Student: What is the starting design, and how does it sit? The target is a YbhB/YbcL family Raf kinase inhibitor-like protein from Lactobacillus: MKIEVPTMNGYLFDRYGKFAPADQKIEGKPSRSFPIFVSDVPKDAKALAVYFHDYDSVPVCGFTWIHWLAANLPVKDIPADISQYHQNIDFVQGYNSNISKFLPKDSRPVLGYTGPMPPDKTHNYSLTVYALDHELELKDGYYLNFPLTKVGLYLENSIV

The binder is a nanobody: DVQLQASGGGSVQAGGSLRLSCVASQNVTDFYSVGWYRQVPGSQRERVALIMGDEEYYAGSVEGRFTISRDNAKNSIYLQMNNLKPEDSAVYYCRALDDKVYWGQGTQVTVSS

Predicted structure:
Amino acid sequence: MKIEVPTMNGYLFDRYGKFAPADQKIEGKPSRSFPIFVSDVPKDAKALAVYFHDYDSVPVCGFTWIHWLAANLPVKDIPADISQYHQNIDFVQGYNSNISKFLPKDSRPVLGYTGPMPPDKTHNYSLTVYALDHELELKDGYYLNFPLTKVGLYLENSIV
Amino acid sequence: DVQLQASGGGSVQAGGSLRLSCVASQNVTDFYSVGWYRQVPGSQRERVALIMGDEEYYAGSVEGRFTISRDNAKNSIYLQMNNLKPEDSAVYYCRALDDKVYWGQGTQVTVSS
């Protein structure tokens, strides 16, 4: 399986991160998810799962920062902004790291995509896409600890 | 079965323009996505431009220079390529996606300095 995210020289376009226009932010957080283009997906794949995180956050706060969890996506190209506007696609989203007890309660989006906002410097982000042989029994607000039962092909990006 | 017929390739000097056309055997709005890929010998096909839903998606290397469009009455997809560069030289393929992936035959684009 091959995945592609629109980038310029390894950087996400501004509209998906820190420099997004204000109308594409919720509580100051970038809310417009990037598209994901997929090809050569395993023939027995029934669903996709997405895990987008900042592993350069470890020196900052001691753990990876989860920016997007989604599952049970169709085995097709994933449109932009699907996190906010599902386009009649039935899928589920997990908690991002804004759920953290170290942040103000109830003041931020905790579900779905929250785009890169590195506080100190350019960070490297990892995008992993899993090809699943069945839909997972998950609901909105699931945590990263869901079981993976099939091969995934993922892309690790250097993203601002 | 779905058939895609690509045309409009050719040779052009750097800075020039070309327009690629792809005619589908069915209505282009029936597909989940439609678009153009390109391939240089010895490399994998790479995405150039797609229409998915009501949005257009471009590769970073062509953004601002290429424009994808469709004409539903003619079951056609177009790629307007402006300000062409030698690195744009490739075989260009149209692609349509629904439950299956459909490829057109390639059309050669050659850009000389």

Tutor: Every structure and binding outcome here is computed, not measured. Numbering runs sequentially along each chain, not by an antibody scheme.

The binder's R47, L50, M52 and Y57 gather around F37, on a target strand. Nearby, the target's loop residue D77 takes hydrogen bonds from the binder's Y32 and S33 and a salt bridge from its R95. The binder's R47, E55 and D99 also form salt bridges with the target's E4, R32 and K76, respectively.

Student: What does L50I/V101E do in the first trial?

Tutor: Computed binding goes up, and this becomes the working design. In CDR2, I50 lies against the target's F37, as leucine did. In CDR3, V101 had no lasting contact, whereas E101 hydrogen-bonds to the backbone of the target's D40, despite their like charges. The binder's R95 also gains a bond to the target's V38 backbone. These bonds may explain the gain, but neither mutation is tested alone.

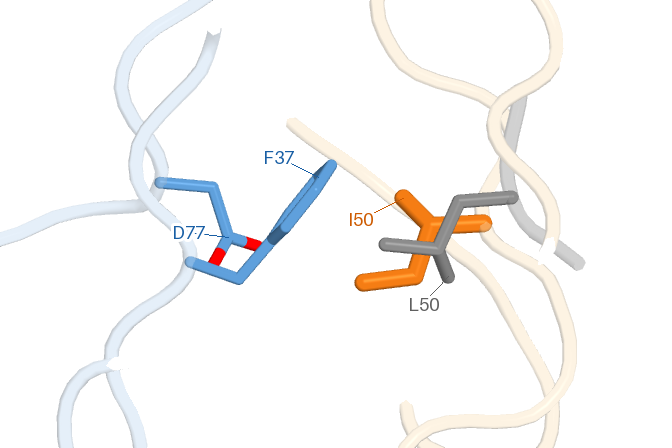
L50I beside the target's F37 and D77, with the old side chain gray, the new one orange and target residues blue. In every panel, a dashed line is a polar contact in that particular model; a bond that most other predictions lack is treated as absent in the text.

Student: What about L97V, in CDR3?

Tutor: The model makes it more likely to bind, so it is kept. Valine rests on the target's K76 as leucine did, and the binder's D98 gains a backbone hydrogen bond to that lysine. Perhaps the shorter side chain lets the loop settle closer.

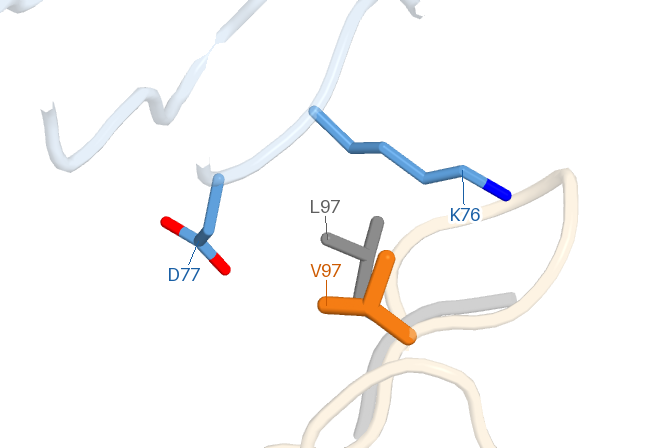
L97V with the target's K76 and D77.

Student: And F31L, in CDR1?

Tutor: That is expected to help, and it joins the working design. Neither side chain touches the target consistently, so the contacts leave the gain unexplained.

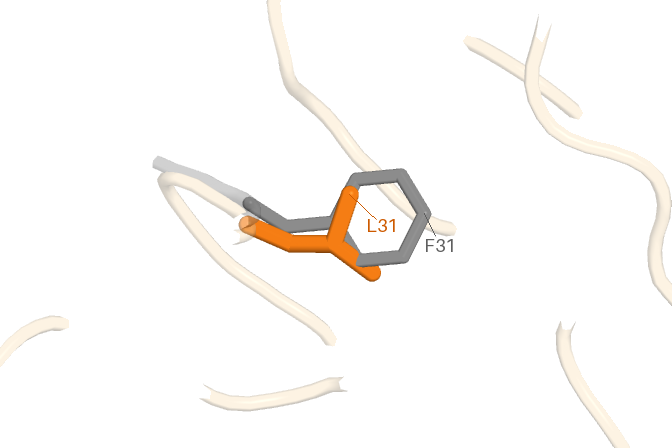
F31L, with no target residue near enough to draw.

Student: How does I50F/Y57A fare?

Tutor: Computed binding falls sharply, and the pair is dropped. Both CDR2 residues lay against the target's F37, and Y57 also touched its P35 and A80, hydrogen-bonding to the A80 backbone. The variant cannot be placed reliably. Alanine may leave a gap or phenylalanine may crowd its neighbors; this trial cannot separate them.

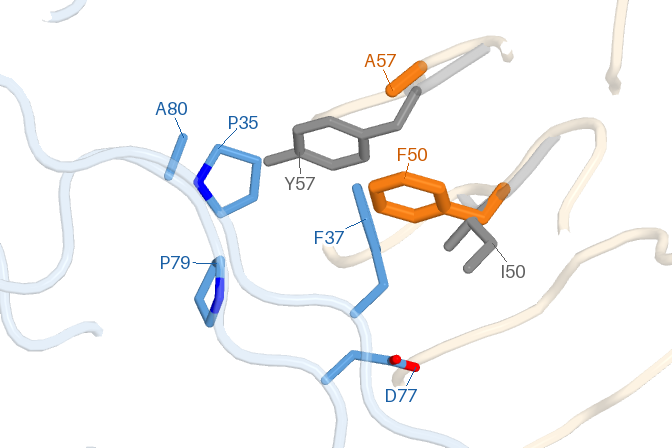
I50F/Y57A laid onto the earlier design's pose, with the target's P35, F37, D77, P79 and A80.

Student: What happens with Y57L alone?

Tutor: It is expected to be a far weaker binder, with no dependable placement, so tyrosine stays. Leucine is hydrophobic but lacks the flat ring and hydroxyl, which suggests that greasiness alone is not enough beside the target's P35 and F37.

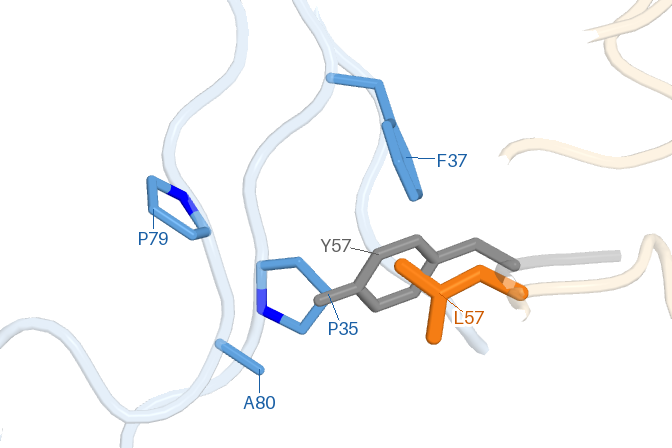
Y57L with the target's P35, F37, P79 and A80.

Student: What comes of M52L/D98L?

Tutor: Computed binding rises, and both are carried forward. In CDR2, L52 keeps methionine's contacts with the target's F37, D77 and P79 but loses I78. In CDR3, L98 keeps the bond to the target's K76, which uses the binder's backbone and needs no aspartate.

Elsewhere, the binder's Y37 now touches the target's S39, and E101 gains a bond to the target's V41 backbone. The binder's Y57 lets go of the target's A80, so that hydrogen bond looks dispensable. Neither mutation can be credited separately.

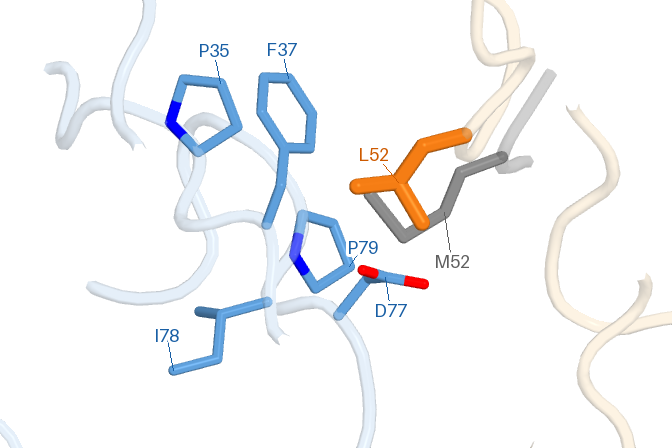
M52L with the target's P35, F37, D77, I78 and P79.

Student: What does Y32I do in CDR1?

Tutor: It is expected to hurt badly and is not kept. Tyrosine lay against the target's K76 and D77 and hydrogen-bonded to the D77 backbone. Isoleucine touches only K76, and the binder's Y37 loses the target's S39. The shorter, nonpolar side chain probably cannot replace that hold on D77.

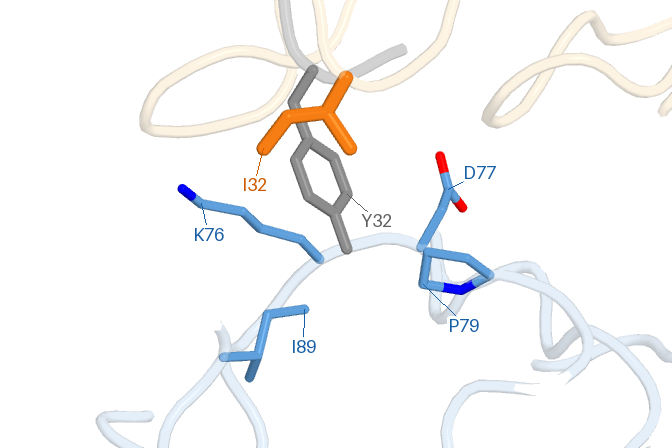
Y32I with the target's K76, D77, P79 and I89.

Student: The binder's E101 is near the target's acidic D40. What about E101R?

Tutor: By the model, it is much less likely to bind, so glutamate stays. E101 touched the target's S39 and bonded to the backbone of D40 and V41; with arginine, the placement becomes uncertain. A carboxylate can accept hydrogen bonds from backbone NH groups, while arginine's side chain donates them. That may matter more than the neighboring charge.

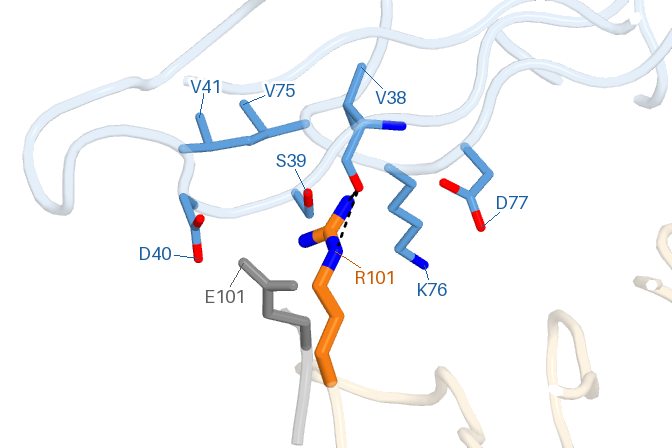
E101R with the target's V38, S39, D40, V41, K76 and D77.

Student: And G53A/E56I, both in CDR2?

Tutor: This is expected to be a stronger binder and becomes the working design. Glycine made no lasting contact, but A53 rests against the target's P79, a natural partner for a methyl group. Position 56 has no steady contact before or after. The added packing is a plausible cause, though E56I could contribute indirectly.

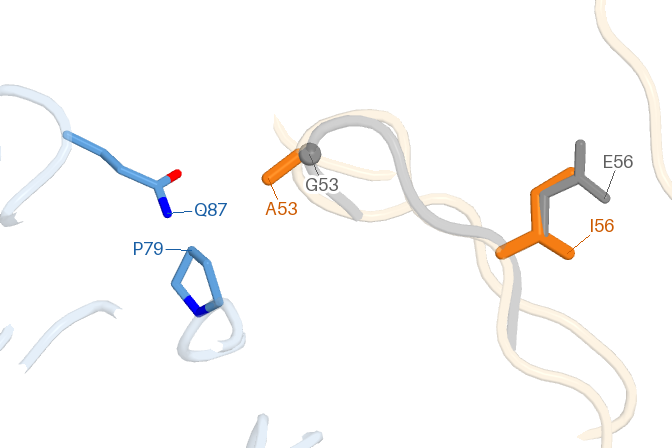
G53A/E56I with the target's P79 and Q87.

Student: How does Y57I do?

Tutor: Computed binding drops steeply, and it is set aside. Tyrosine now spans the target's P6, P35 and F37, while isoleucine misses P6. The binder shifts: its Y32 loses packing against the target's D77 and I89, and its R45 loses a salt bridge to the target's D40. The ring seems to help orient the whole nanobody.

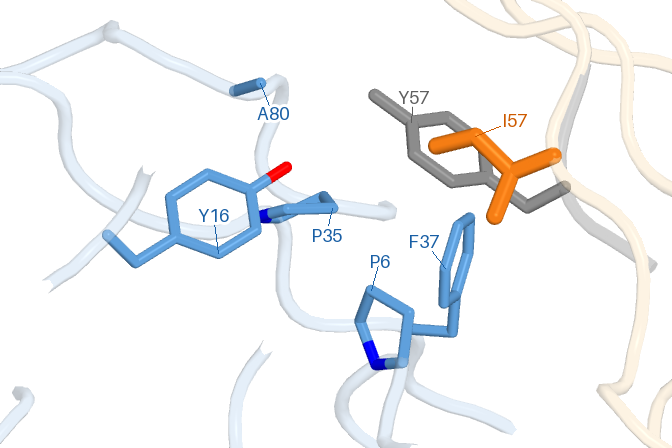
Y57I with the target's P6, Y16, P35, F37 and A80.

Student: What about Y32I on this working design?

Tutor: Again it is expected to be a much weaker binder, so Y32 remains. Tyrosine here reaches the target's I89 as well as K76 and D77. Isoleucine retains only K76 and gives up the D77 backbone bond, supporting the earlier reading.

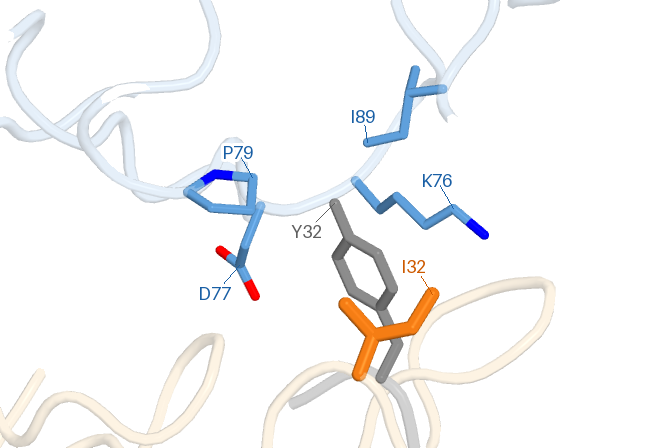
Y32I with the target's K76, D77, P79 and I89.

Student: What does R95L do in CDR3?

Tutor: The model makes binding far less likely, and arginine stays. R95 formed a salt bridge with the target's D77 and bonded to its V38 backbone; leucine makes no lasting contact. The binder's S33 also loses the target's D77, and its R45 loses the target's K2 and D40. The long, charged side chain appears to anchor a wider network.

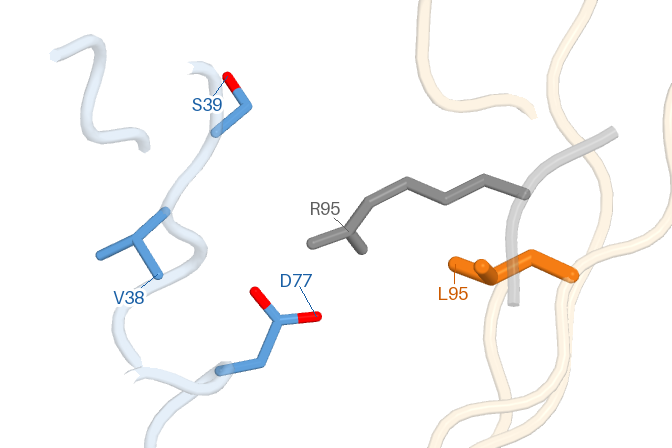
R95L with the target's V38, S39 and D77.

Student: And L52G?

Tutor: Computed binding goes down a long way, so leucine is retained. It lay among the target's F37, D77 and P79, and the glycine variant has no trustworthy placement. Removing the side chain probably leaves a hollow and may loosen CDR2.

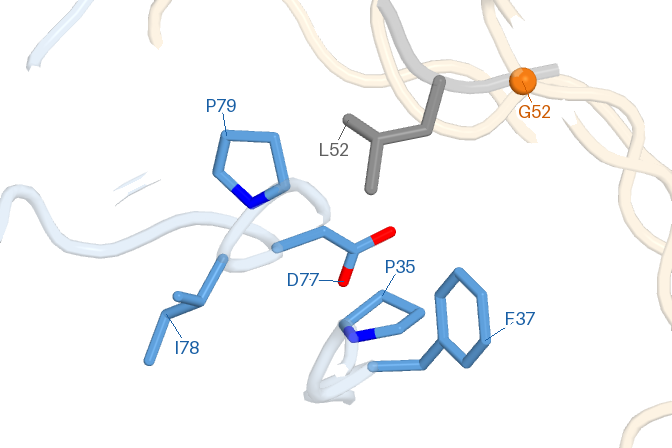
L52G with the target's P35, F37, D77, I78 and P79.

Student: What comes of S33P/V97I?

Tutor: The pair is expected to hurt greatly and is discarded. S33, in CDR1, bonded to the target's D77, and V97 rested on its K76; now the model cannot settle on a placement. Proline lacks serine's hydroxyl and constrains the backbone, but isoleucine's extra bulk could also matter.

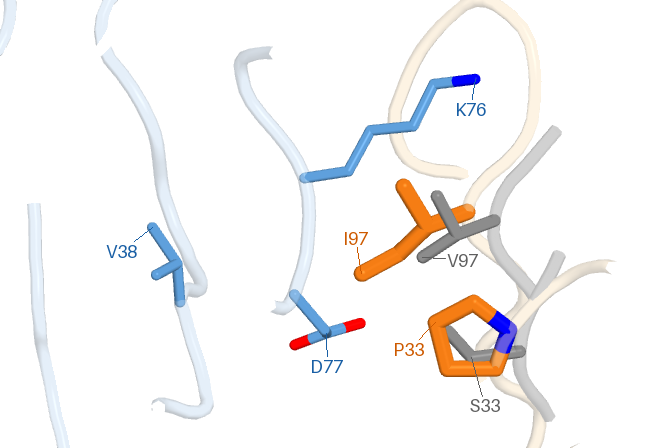
S33P/V97I laid onto the earlier design's pose, with the target's V38, K76 and D77.

Student: How about S33L/Y57V?

Tutor: Computed binding is far lower, with no reliable placement, and neither is kept. Leucine cannot make serine's bond to the target's D77, and valine removes the ring that covered its P6, P35 and F37. Other replacements of Y57 fare poorly alone, so this says little about position 33.

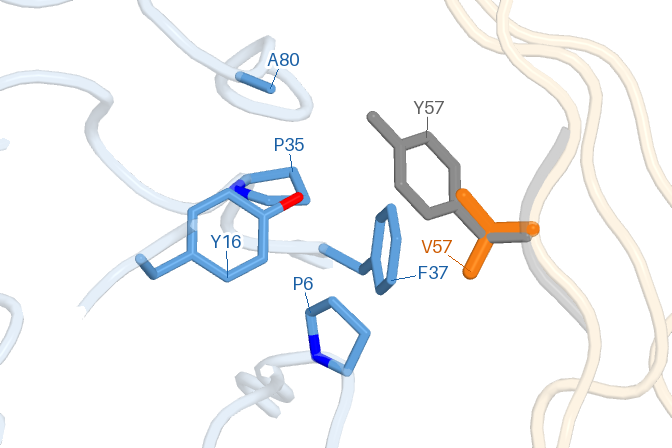
Y57V laid onto the earlier design's pose, with the target's P6, Y16, P35, F37 and A80.

Student: What does S33N/L52F do?

Tutor: It is much less likely to bind, by the model, and is dropped. The placement is too uncertain to read new contacts. Asparagine can hydrogen-bond but is larger than serine, and phenylalanine may overfill leucine's space by the target's F37, D77 and P79. Either could be responsible.

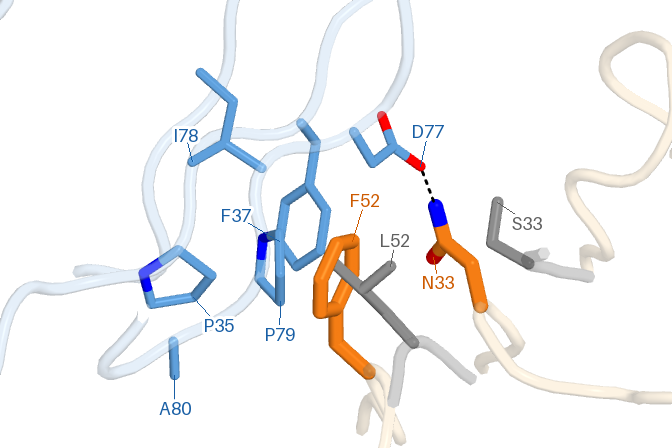
S33N/L52F with the target's P35, F37, D77, I78, P79 and A80.

Student: And S33R/L52F?

Tutor: It is expected to be a far weaker binder, so the working design stands. Arginine could in principle pair with the target's D77 in place of serine's bond, yet no dependable placement emerges. With L52F present again, crowding at either position remains possible.

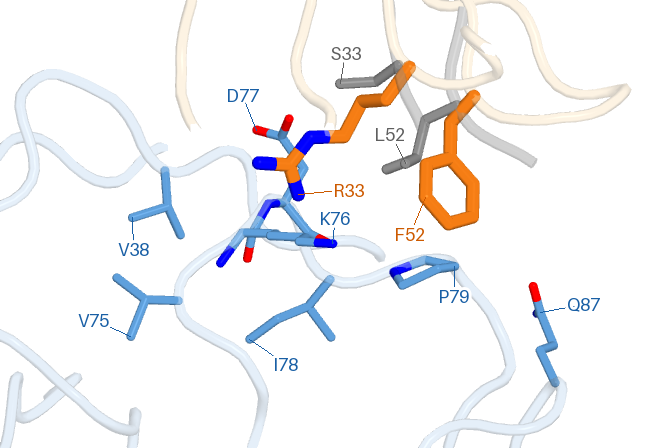
S33R/L52F laid onto the earlier design's pose, with the target's V38, K76, D77, I78 and P79.

Student: Which design comes out best overall?

Tutor: The one carrying F31L/L50I/M52L/G53A/E56I/L97V/D98L/V101E. Its computed binding is far above the start's, and its interface is predicted with confidence: DVQLQASGGGSVQAGGSLRLSCVASQNVTDLYSVGWYRQVPGSQRERVAIILADEIYYAGSVEGRFTISRDNAKNSIYLQMNNLKPEDSAVYYCRAVLDKEYWGQGTQVTVSS

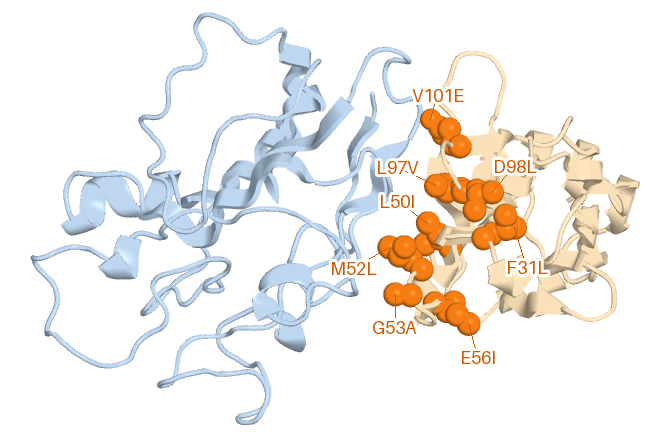
The whole final complex, with the target pale blue, the binder pale orange and side chains that differ from the start as orange spheres.

Student: What does this target want from a binder?

Tutor: The predictions favor hydrophobic cover over the target's F37 and neighboring prolines: tyrosine at binder position 57, medium aliphatic side chains at 50 and 52, and perhaps alanine at 53. Around the target's D77, they favor tyrosine at binder position 32 and arginine at 95. Serine at 33 also bonds there, though it is never changed alone.

They also favor valine at 97 against the target's K76, and glutamate at 101 facing the backbone of its D40 and V41. The binder's R45, R47 and E55 supply further salt bridges, whose importance is untested.

The changes to avoid, by these predictions, are swapping Y32 or Y57 for an aliphatic residue, emptying position 52, making 95 nonpolar, and reversing the charge at 101 merely because an aspartate is nearby.